The starting design was a 117-residue nanobody that sat with all three CDR loops against the helices of its target, a DUF2312 domain-containing protein from Hyphomicrobiales.

Target sequence: MDKTTLLTLFTEARRRAEAGDLDIMAQYEIIRELEKQGLPSEKARAILARLIEAQDIDLAEMERLLDVMDQG

Starting nanobody: QVQLAESGGGLVQPGGSLRLSCSASGGISMFYTMGWYRQAPGKQRELVASIFKYGGGETNYADSVKGRFTISRDNVEKRVYLEMNNLKPEDTAVYYCNAQRPSAEYWGQGTQVTVSS

The two are predicted to dock like this:
């Protein structure tokens, strides 16, 4: 895979990771409001966990792509 | 590769204060939890304090340091700090910065803190 393609993939993963921060922050605020009101938050925390794991996939992909580009 | 760098360790008298600092190559924004562990000679490494990235920075402290140590995260300076007050000889250890995301964990090389007369 040439370096132009690798850089494109890296940039797209970075964009998804950056967008993920907004989703995680919004989900955390939902959780804080539920818990402030004494309402169940387990489902909302499960969603938060999935958002965090999804962003981690993008962060790990960025790291791998940087390693590949440095070897080429 | 991510590299963590600690600073601020040293020799201090009992009752004194130190401020540890940790930075990461590329910044700290990728880590969900950052914190400090310590290891004294002949002992296992133990959590001292940790801080979560979101929600205003939820913190967790070892019982032995509650009320004396404060962890904080500065997104502008891209650093995590440990303010250590009222230091005791029992706090003598190598302090390690730790940073985590679900699929990766990173450690600093450690900074020595020695509390002695």
């Amino acid at each position: 895979m040439d370096k132009t393609t690798l850089l494109t993939l890296f940039t797209e993963a970075r964009r998804r990771a950056e967008a993920g921060d907004l989703d995680i922050m919004a989900q955390y605020e939902i959780i804080r409001e539920l818990e402030k009101q004494g309402l169940p938050s387990e489902k909302a925390r499960a969603i938060l966990a999935r958002l965090i794991e999804a962003q981690d996939i993008d962060l790990a992909e960025m790291e791998r792509l940087l390693d590949v580009m440095d070897q080429g | 590769q991510v590299q963590l760098a600690e600073s601020g360790g040293g020799l201090v008298q009992p009752g004194g204060s130190l401020r540890l600092s940790c930075s990461a190559s590329g910044g700290i924004s990728m880590f969900y939890t950052m914190g400090w562990y310590r290891q004294a000679p002949g002992k296992q490494r133990e959590l001292v304090a940790s801080i979560f990235k979101y929600g205003g920075g939820e913190t967790n402290y070892a019982d032995s340091v509650k009320g004396r140590f404060t962890i904080s995260r500065d997104n502008v300076e891209k650093r995590v700090y440990l303010e250590m007050n009222n230091l005791k000889p029992e706090d003598t250890a190598v302090y390690y910065c730790n940073a985590q995301r679900p699929s990766a964990e990173y450690w600093g090389q450690g900074t020595q803190v020695t509390v002695s007369s």

Every structure and binding outcome described here was computed, not measured. Residues are numbered sequentially along each chain, without an antibody scheme.

In CDR1, M30 lay against target L59, and Y32 met target I52 and Q55. In CDR2, K53 and Y54 bonded to target D21, while F52 and Y54 between them covered target I24, M25 and Y28. CDR3 faced two target acids, D56 and E63: R101 formed salt bridges with both, P102 and S103 engaged the former, and Y106 the latter. Each candidate was made from the best design so far, its parent.

The first candidate carried S103→P, at a serine that hydrogen-bonded to target D56 through both backbone and side chain. Predicted affinity went up, and this became the parent. Proline made no lasting contact, but the interface shifted: binder Q1 reached target L66 and D70, M30 moved from target L59 to M62, and Y32 left target I52. Proline may have acted indirectly, by reshaping CDR3.

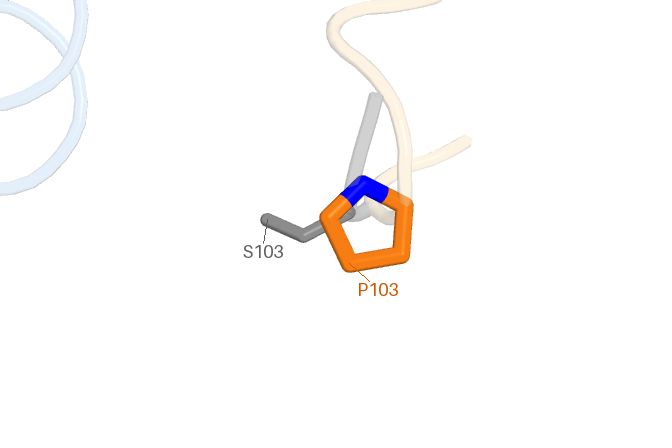
S103→P, with the old binder laid onto the new pose and no target residue near enough to draw; close-ups show old side chains gray, new ones orange and target residues blue. Dashes in these pictures mark polar contacts in a single prediction; some don't hold up in repeat predictions, and the text doesn't count them.

K53→F replaced the CDR2 lysine paired with target D21. Set against the parent, its modelled binding was far inferior. No reliable pose emerged, plausibly because phenylalanine offers nothing to an exposed carboxylate.

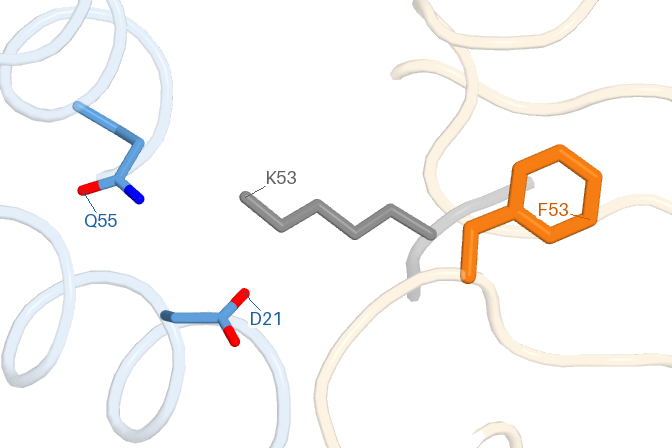
K53→F with target D21 and Q55.

G26→S and Y54→H came together. The CDR1 glycine grazed target F10, M62 and L66, while the tyrosine bonded to target D21 and leaned on I24 and Y28. The binder's predicted hold was far weaker, and its placement uncertain. A smaller ring at 54 may have covered that patch poorly, though the mutations were not separated.

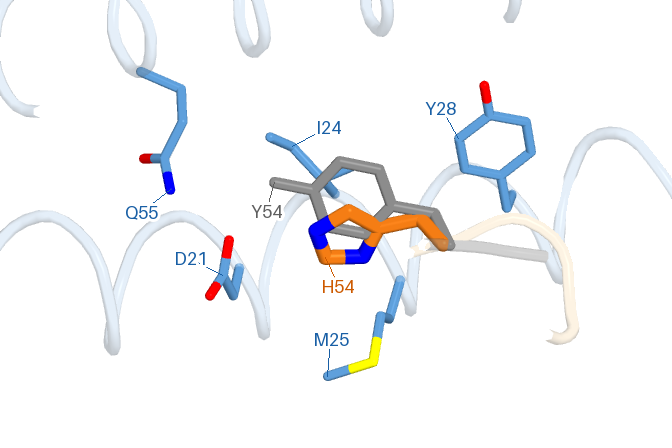
Y54→H, laid onto the parent's pose, with target D21, I24, M25, Y28 and Q55.

Y32→H changed a tyrosine that now hydrogen-bonded to target D56 and rested against D56 and L59. The mutation sharply lowered computed affinity and left no dependable pose. The shorter histidine perhaps could not reproduce those contacts in this parent.

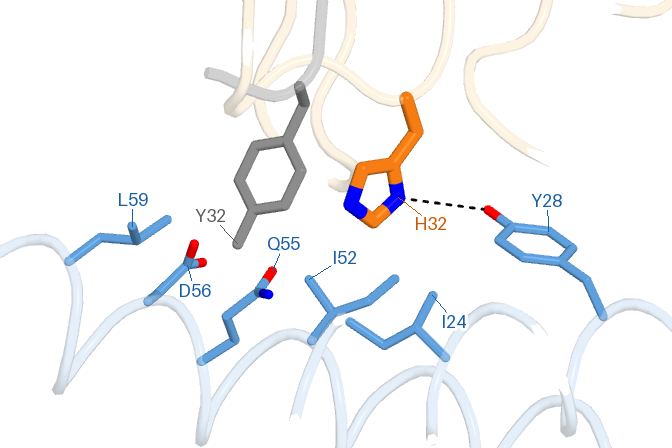
Y32→H with target I24, Y28, I52, Q55, D56 and L59.

Y54→R put a positive charge where tyrosine had met target D21, I24 and Y28. The expected effect on affinity was strongly detrimental. The complex could not be placed with confidence, suggesting that a charge complementary to D21 was no substitute for tyrosine's packing.

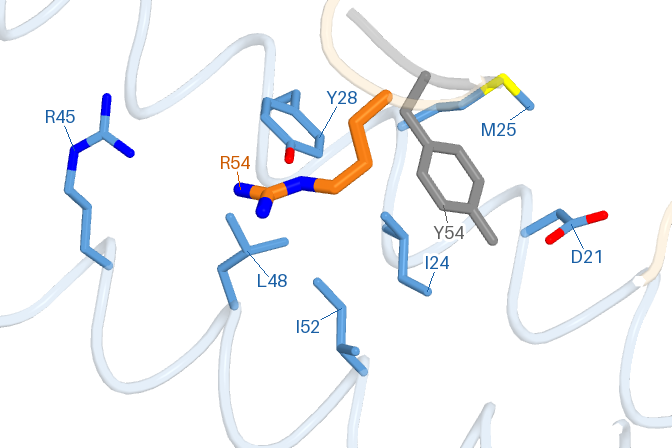
Y54→R, laid onto the parent's pose, with target D21, I24, M25, Y28, R45, L48 and I52.

F52→V and Y106→H altered two aromatics, the first resting on target Y28, the second lying against target E63 and hydrogen-bonding to it. Predicted affinity fell steeply, with no trustworthy pose. Both replacements were smaller, and lost packing at either site could have been responsible.

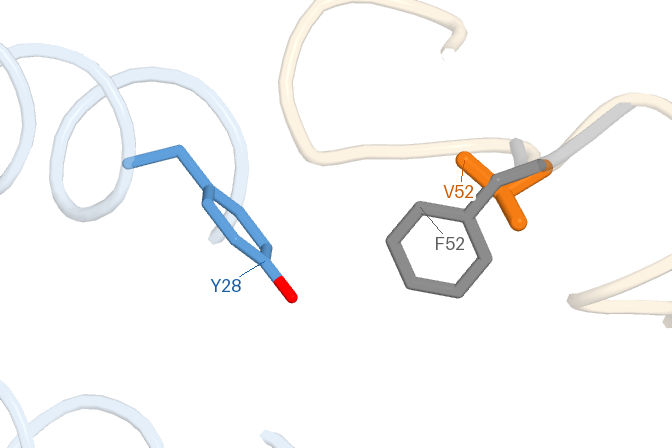
F52→V, laid onto the parent's pose, with target Y28.

M30→L exchanged the methionine lying across target M62, E63 and L66. Modelled binding was about equal to that of the parent, which was retained. Leucine touched only M62, so the methionine's extra reach apparently added little.

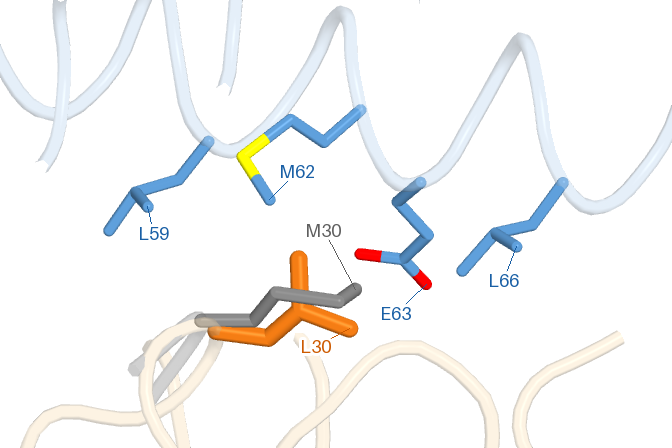
M30→L with target L59, M62, E63 and L66.

Y32→E substituted an acid for the ring contacting target D56 and L59. The predicted hold on the target was much weaker. No pose was convincing; glutamate probably gave up the packing and was repelled by target D56.

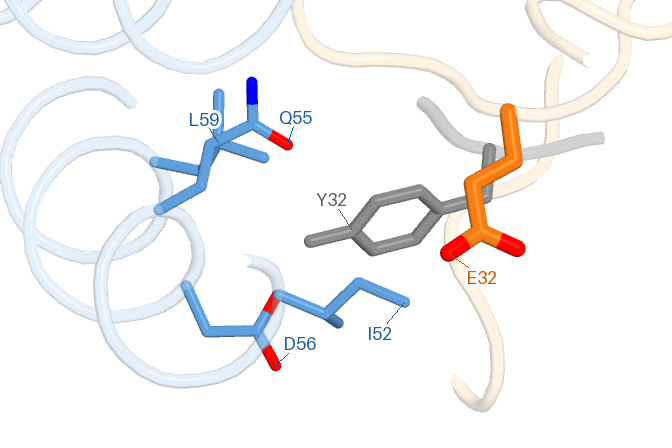
Y32→E with target I52, Q55, D56 and L59.

F52→I and G56→D changed, in CDR2, the ring on target Y28 and a glycine with no regular partner. Together they lowered computed affinity. The nanobody adopted a different pose, in which neither new residue held a contact. Either losing the ring or adding an acid against this acidic target might explain it.

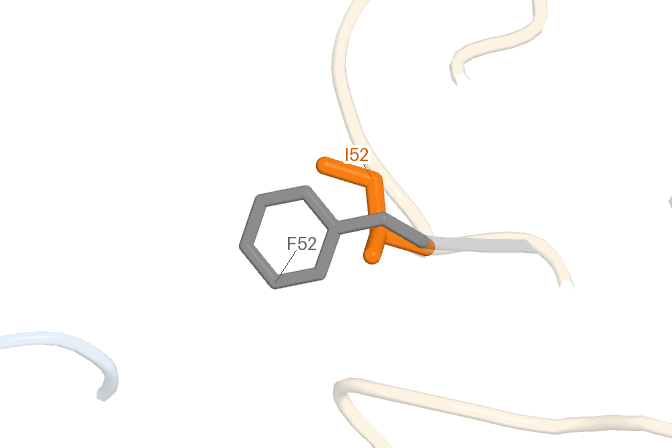
F52→I, with the old binder laid onto the new pose and no target residue near enough to draw.

S29→Q lengthened a CDR1 serine that only brushed target L59 and M62. The expected effect on affinity was beneficial, and the mutation was carried forward. Glutamine settled against target M62, while binder Q1 lost its backbone bond to target L66. The longer side chain likely turned a glancing contact into useful packing.

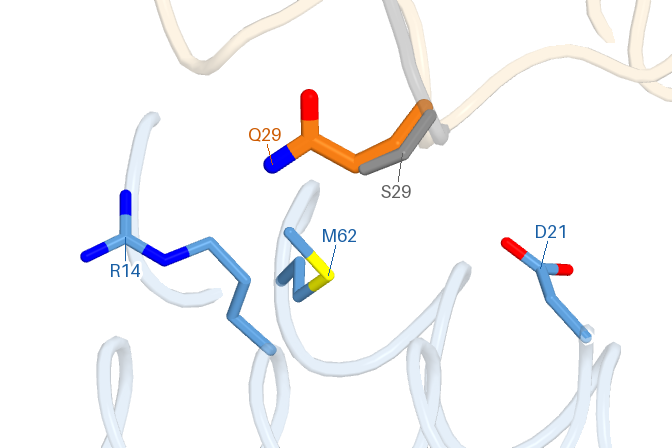
S29→Q with target R14, D21 and M62.

The next candidate combined Y32→H with E58→D. The tyrosine bonded to target D56 and lay on L59; the CDR2 glutamate had no stable contact. Predicted affinity dropped a long way, and the pose was unresolved. This echoed Y32→H alone, although a cost from E58→D could not be excluded.

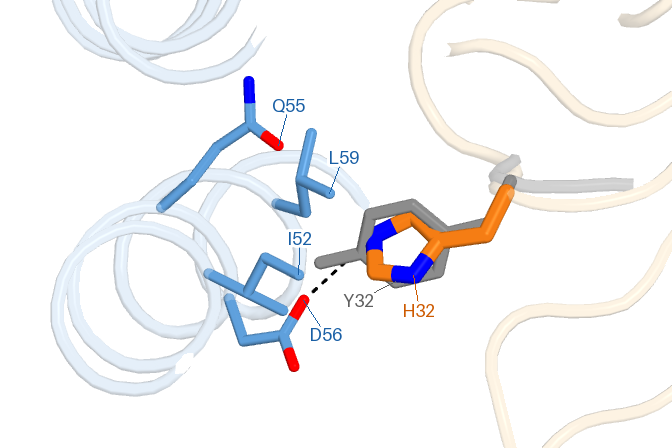
Y32→H, from the pairing with E58→D, with target I52, Q55, D56 and L59.

Another combined Y32→H with P103→S, changing the same tyrosine on target D56 and L59 and reverting a proline that had no partner. Compared with the parent, its modelled binding was superior, and it became the new parent. H32 met target I52 and hydrogen-bonded to Q55, much as the starting tyrosine had, and S103 regained its bonds to target D56. Binder Y54 gained a bond to target Q55 but left Y28, which binder E58 now bonded. M30 reached target E63, and Q1 released target D70.

Histidine had fared badly in both candidates containing P103, and proline had earlier beaten serine alongside Y32. The two positions therefore seemed coupled, with histidine perhaps useful only when S103 attended to target D56.

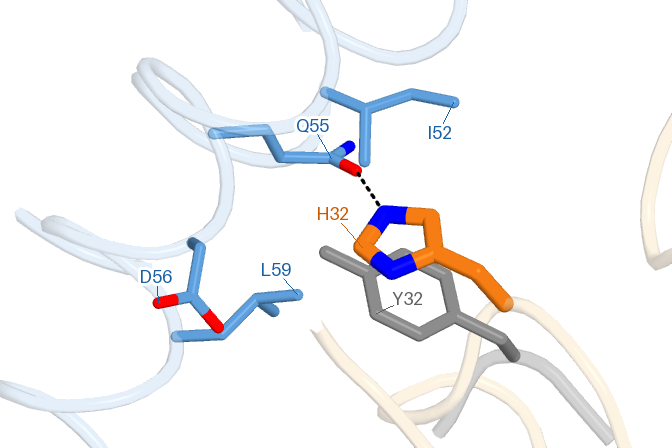
Y32→H, from the pairing with P103→S, with target I52, Q55, D56 and L59.

M30→L and G56→S changed the methionine on target M62 and E63 and a CDR2 glycine that lacked a steady contact. The binder's predicted hold was stronger, and both mutations passed into the parent. L30 kept target M62, S56 hydrogen-bonded to target R32, and R101 added packing against target D56. Leucine's earlier neutrality points toward the serine, but that comparison involved a different parent, so the credit remained uncertain.

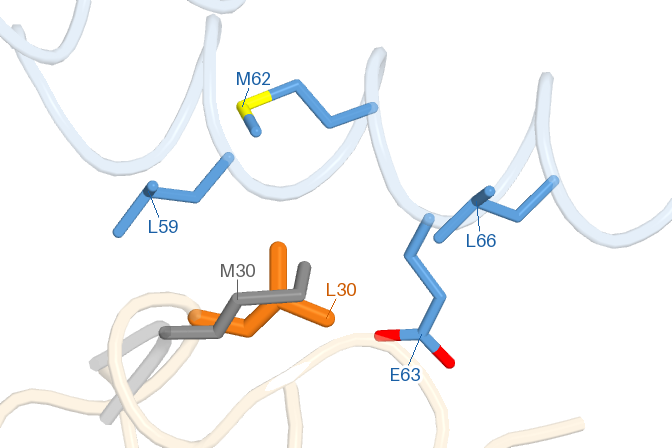
M30→L with target L59, M62, E63 and L66.

R101→N shortened the CDR3 arginine that bridged target D56 and E63 and stretched over L59 and A60. It greatly lowered computed affinity, leaving no credible pose. Asparagine presumably lacked both the charge and the length to span the two acids.

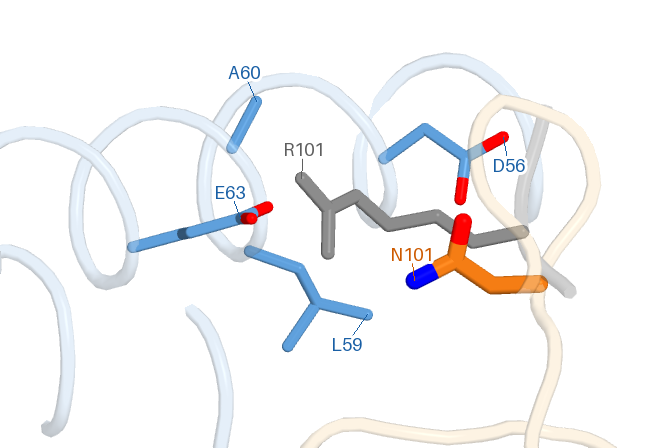
R101→N with target D56, L59, A60 and E63.

G55→D and Y106→W replaced a CDR2 glycine skimming target Y28 and E29 and the tyrosine bonded to target E63. The expected effect was severely detrimental. Binder D55 formed a salt bridge with target R32 but sat near the like charge of E29, and S56 lost its bond to R32. W106 lay against target E63 without a hydrogen bond, and H32 gained packing on target D56. Repulsion, the lost bonds or both may have outweighed the gains.

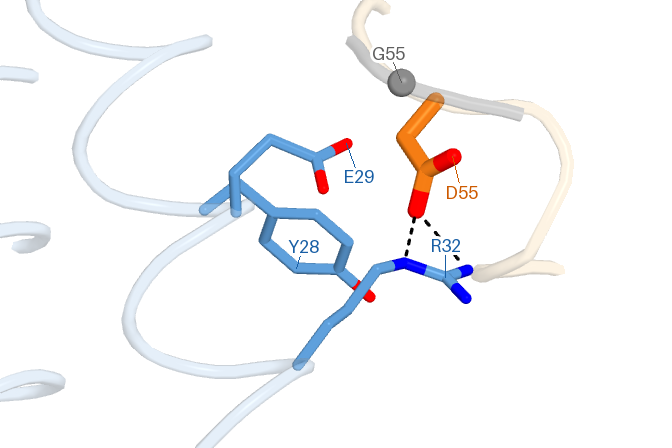
G55→D with target Y28, E29 and R32.

F52→I and G57→N changed the ring now touching target Y28 and I52 and a CDR2 glycine with no consistent partner. Predicted affinity stayed about the same, and the parent stood. The new isoleucine kept target Y28, which binder Y54 also rejoined. N57 grazed target E29 and R32, and S56 lost its bond to R32. A ring at binder position 52 thus appeared dispensable in this setting.

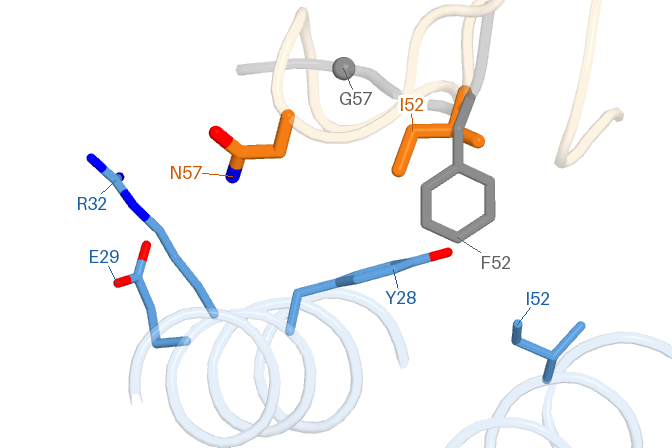
F52→I and G57→N with target Y28, E29, R32 and I52.

G57→D placed an acid at that same unengaged glycine. Its modelled binding was hard to distinguish from the parent's, and it was not adopted. Binder D57 and E58 both hydrogen-bonded to target Y28 while S56 let go of target R32, possibly an even trade.

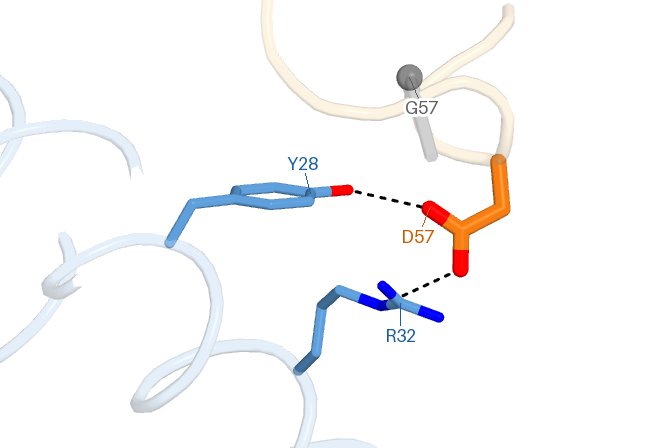
G57→D, with the old binder laid onto the new pose, beside target Y28 and R32.

A104→K added a charge at a CDR3 alanine with no persistent target contact. The predicted hold was far weaker. Lysine did form a salt bridge with target E63, so the contacts did not explain the loss.

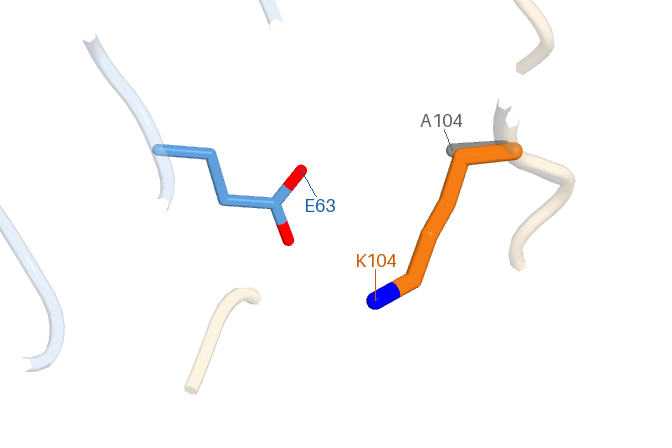
A104→K with target E63.

The best design overall was the candidate that introduced M30→L and G56→S. It also carried S29→Q and Y32→H, with position 103 back to serine. Its predicted binding was far better than the starting design's, and its interface was confidently modelled.

Final nanobody: QVQLAESGGGLVQPGGSLRLSCSASGGIQLFHTMGWYRQAPGKQRELVASIFKYGSGETNYADSVKGRFTISRDNVEKRVYLEMNNLKPEDTAVYYCNAQRPSAEYWGQGTQVTVSS

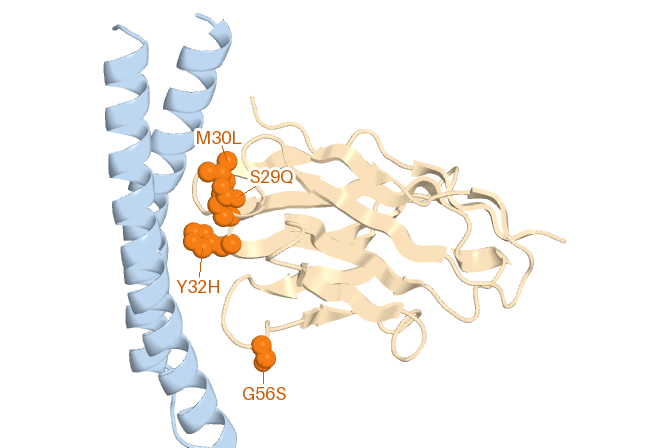
The whole final complex, with the target pale blue, the binder pale orange and the side chains that differ from the start as orange spheres.

Against this target, the predictions favor a binder that meets three acids while covering the nonpolar surface beside them. Binder position 101 calls for a long, positive arginine across target D56 and E63, supported by P102 and by hydrogen bonds from S103 and Y106. Target D21 is best served by lysine at binder position 53 and tyrosine at 54, whose ring also covers target I24 and M25. In CDR1, glutamine at 29 and leucine or methionine at 30 suit target M62. Histidine at 32 is favored against target I52 and Q55, but only in company with S103. Binder position 52 appears to prefer a bulky hydrophobic side chain on target Y28, while serine fits at 56, and 57 tolerates small polar residues.

The predictions argue against removing the positive charges at binder positions 53 and 101, replacing Y54, or putting glutamate at 32 or lysine at 104. Aspartate at 55 or 56 and replacements for Y106 are also suspect, though they were tried only in pairs. An extra salt bridge is not enough reason to keep a mutation, and positions 32 and 103 are best chosen together.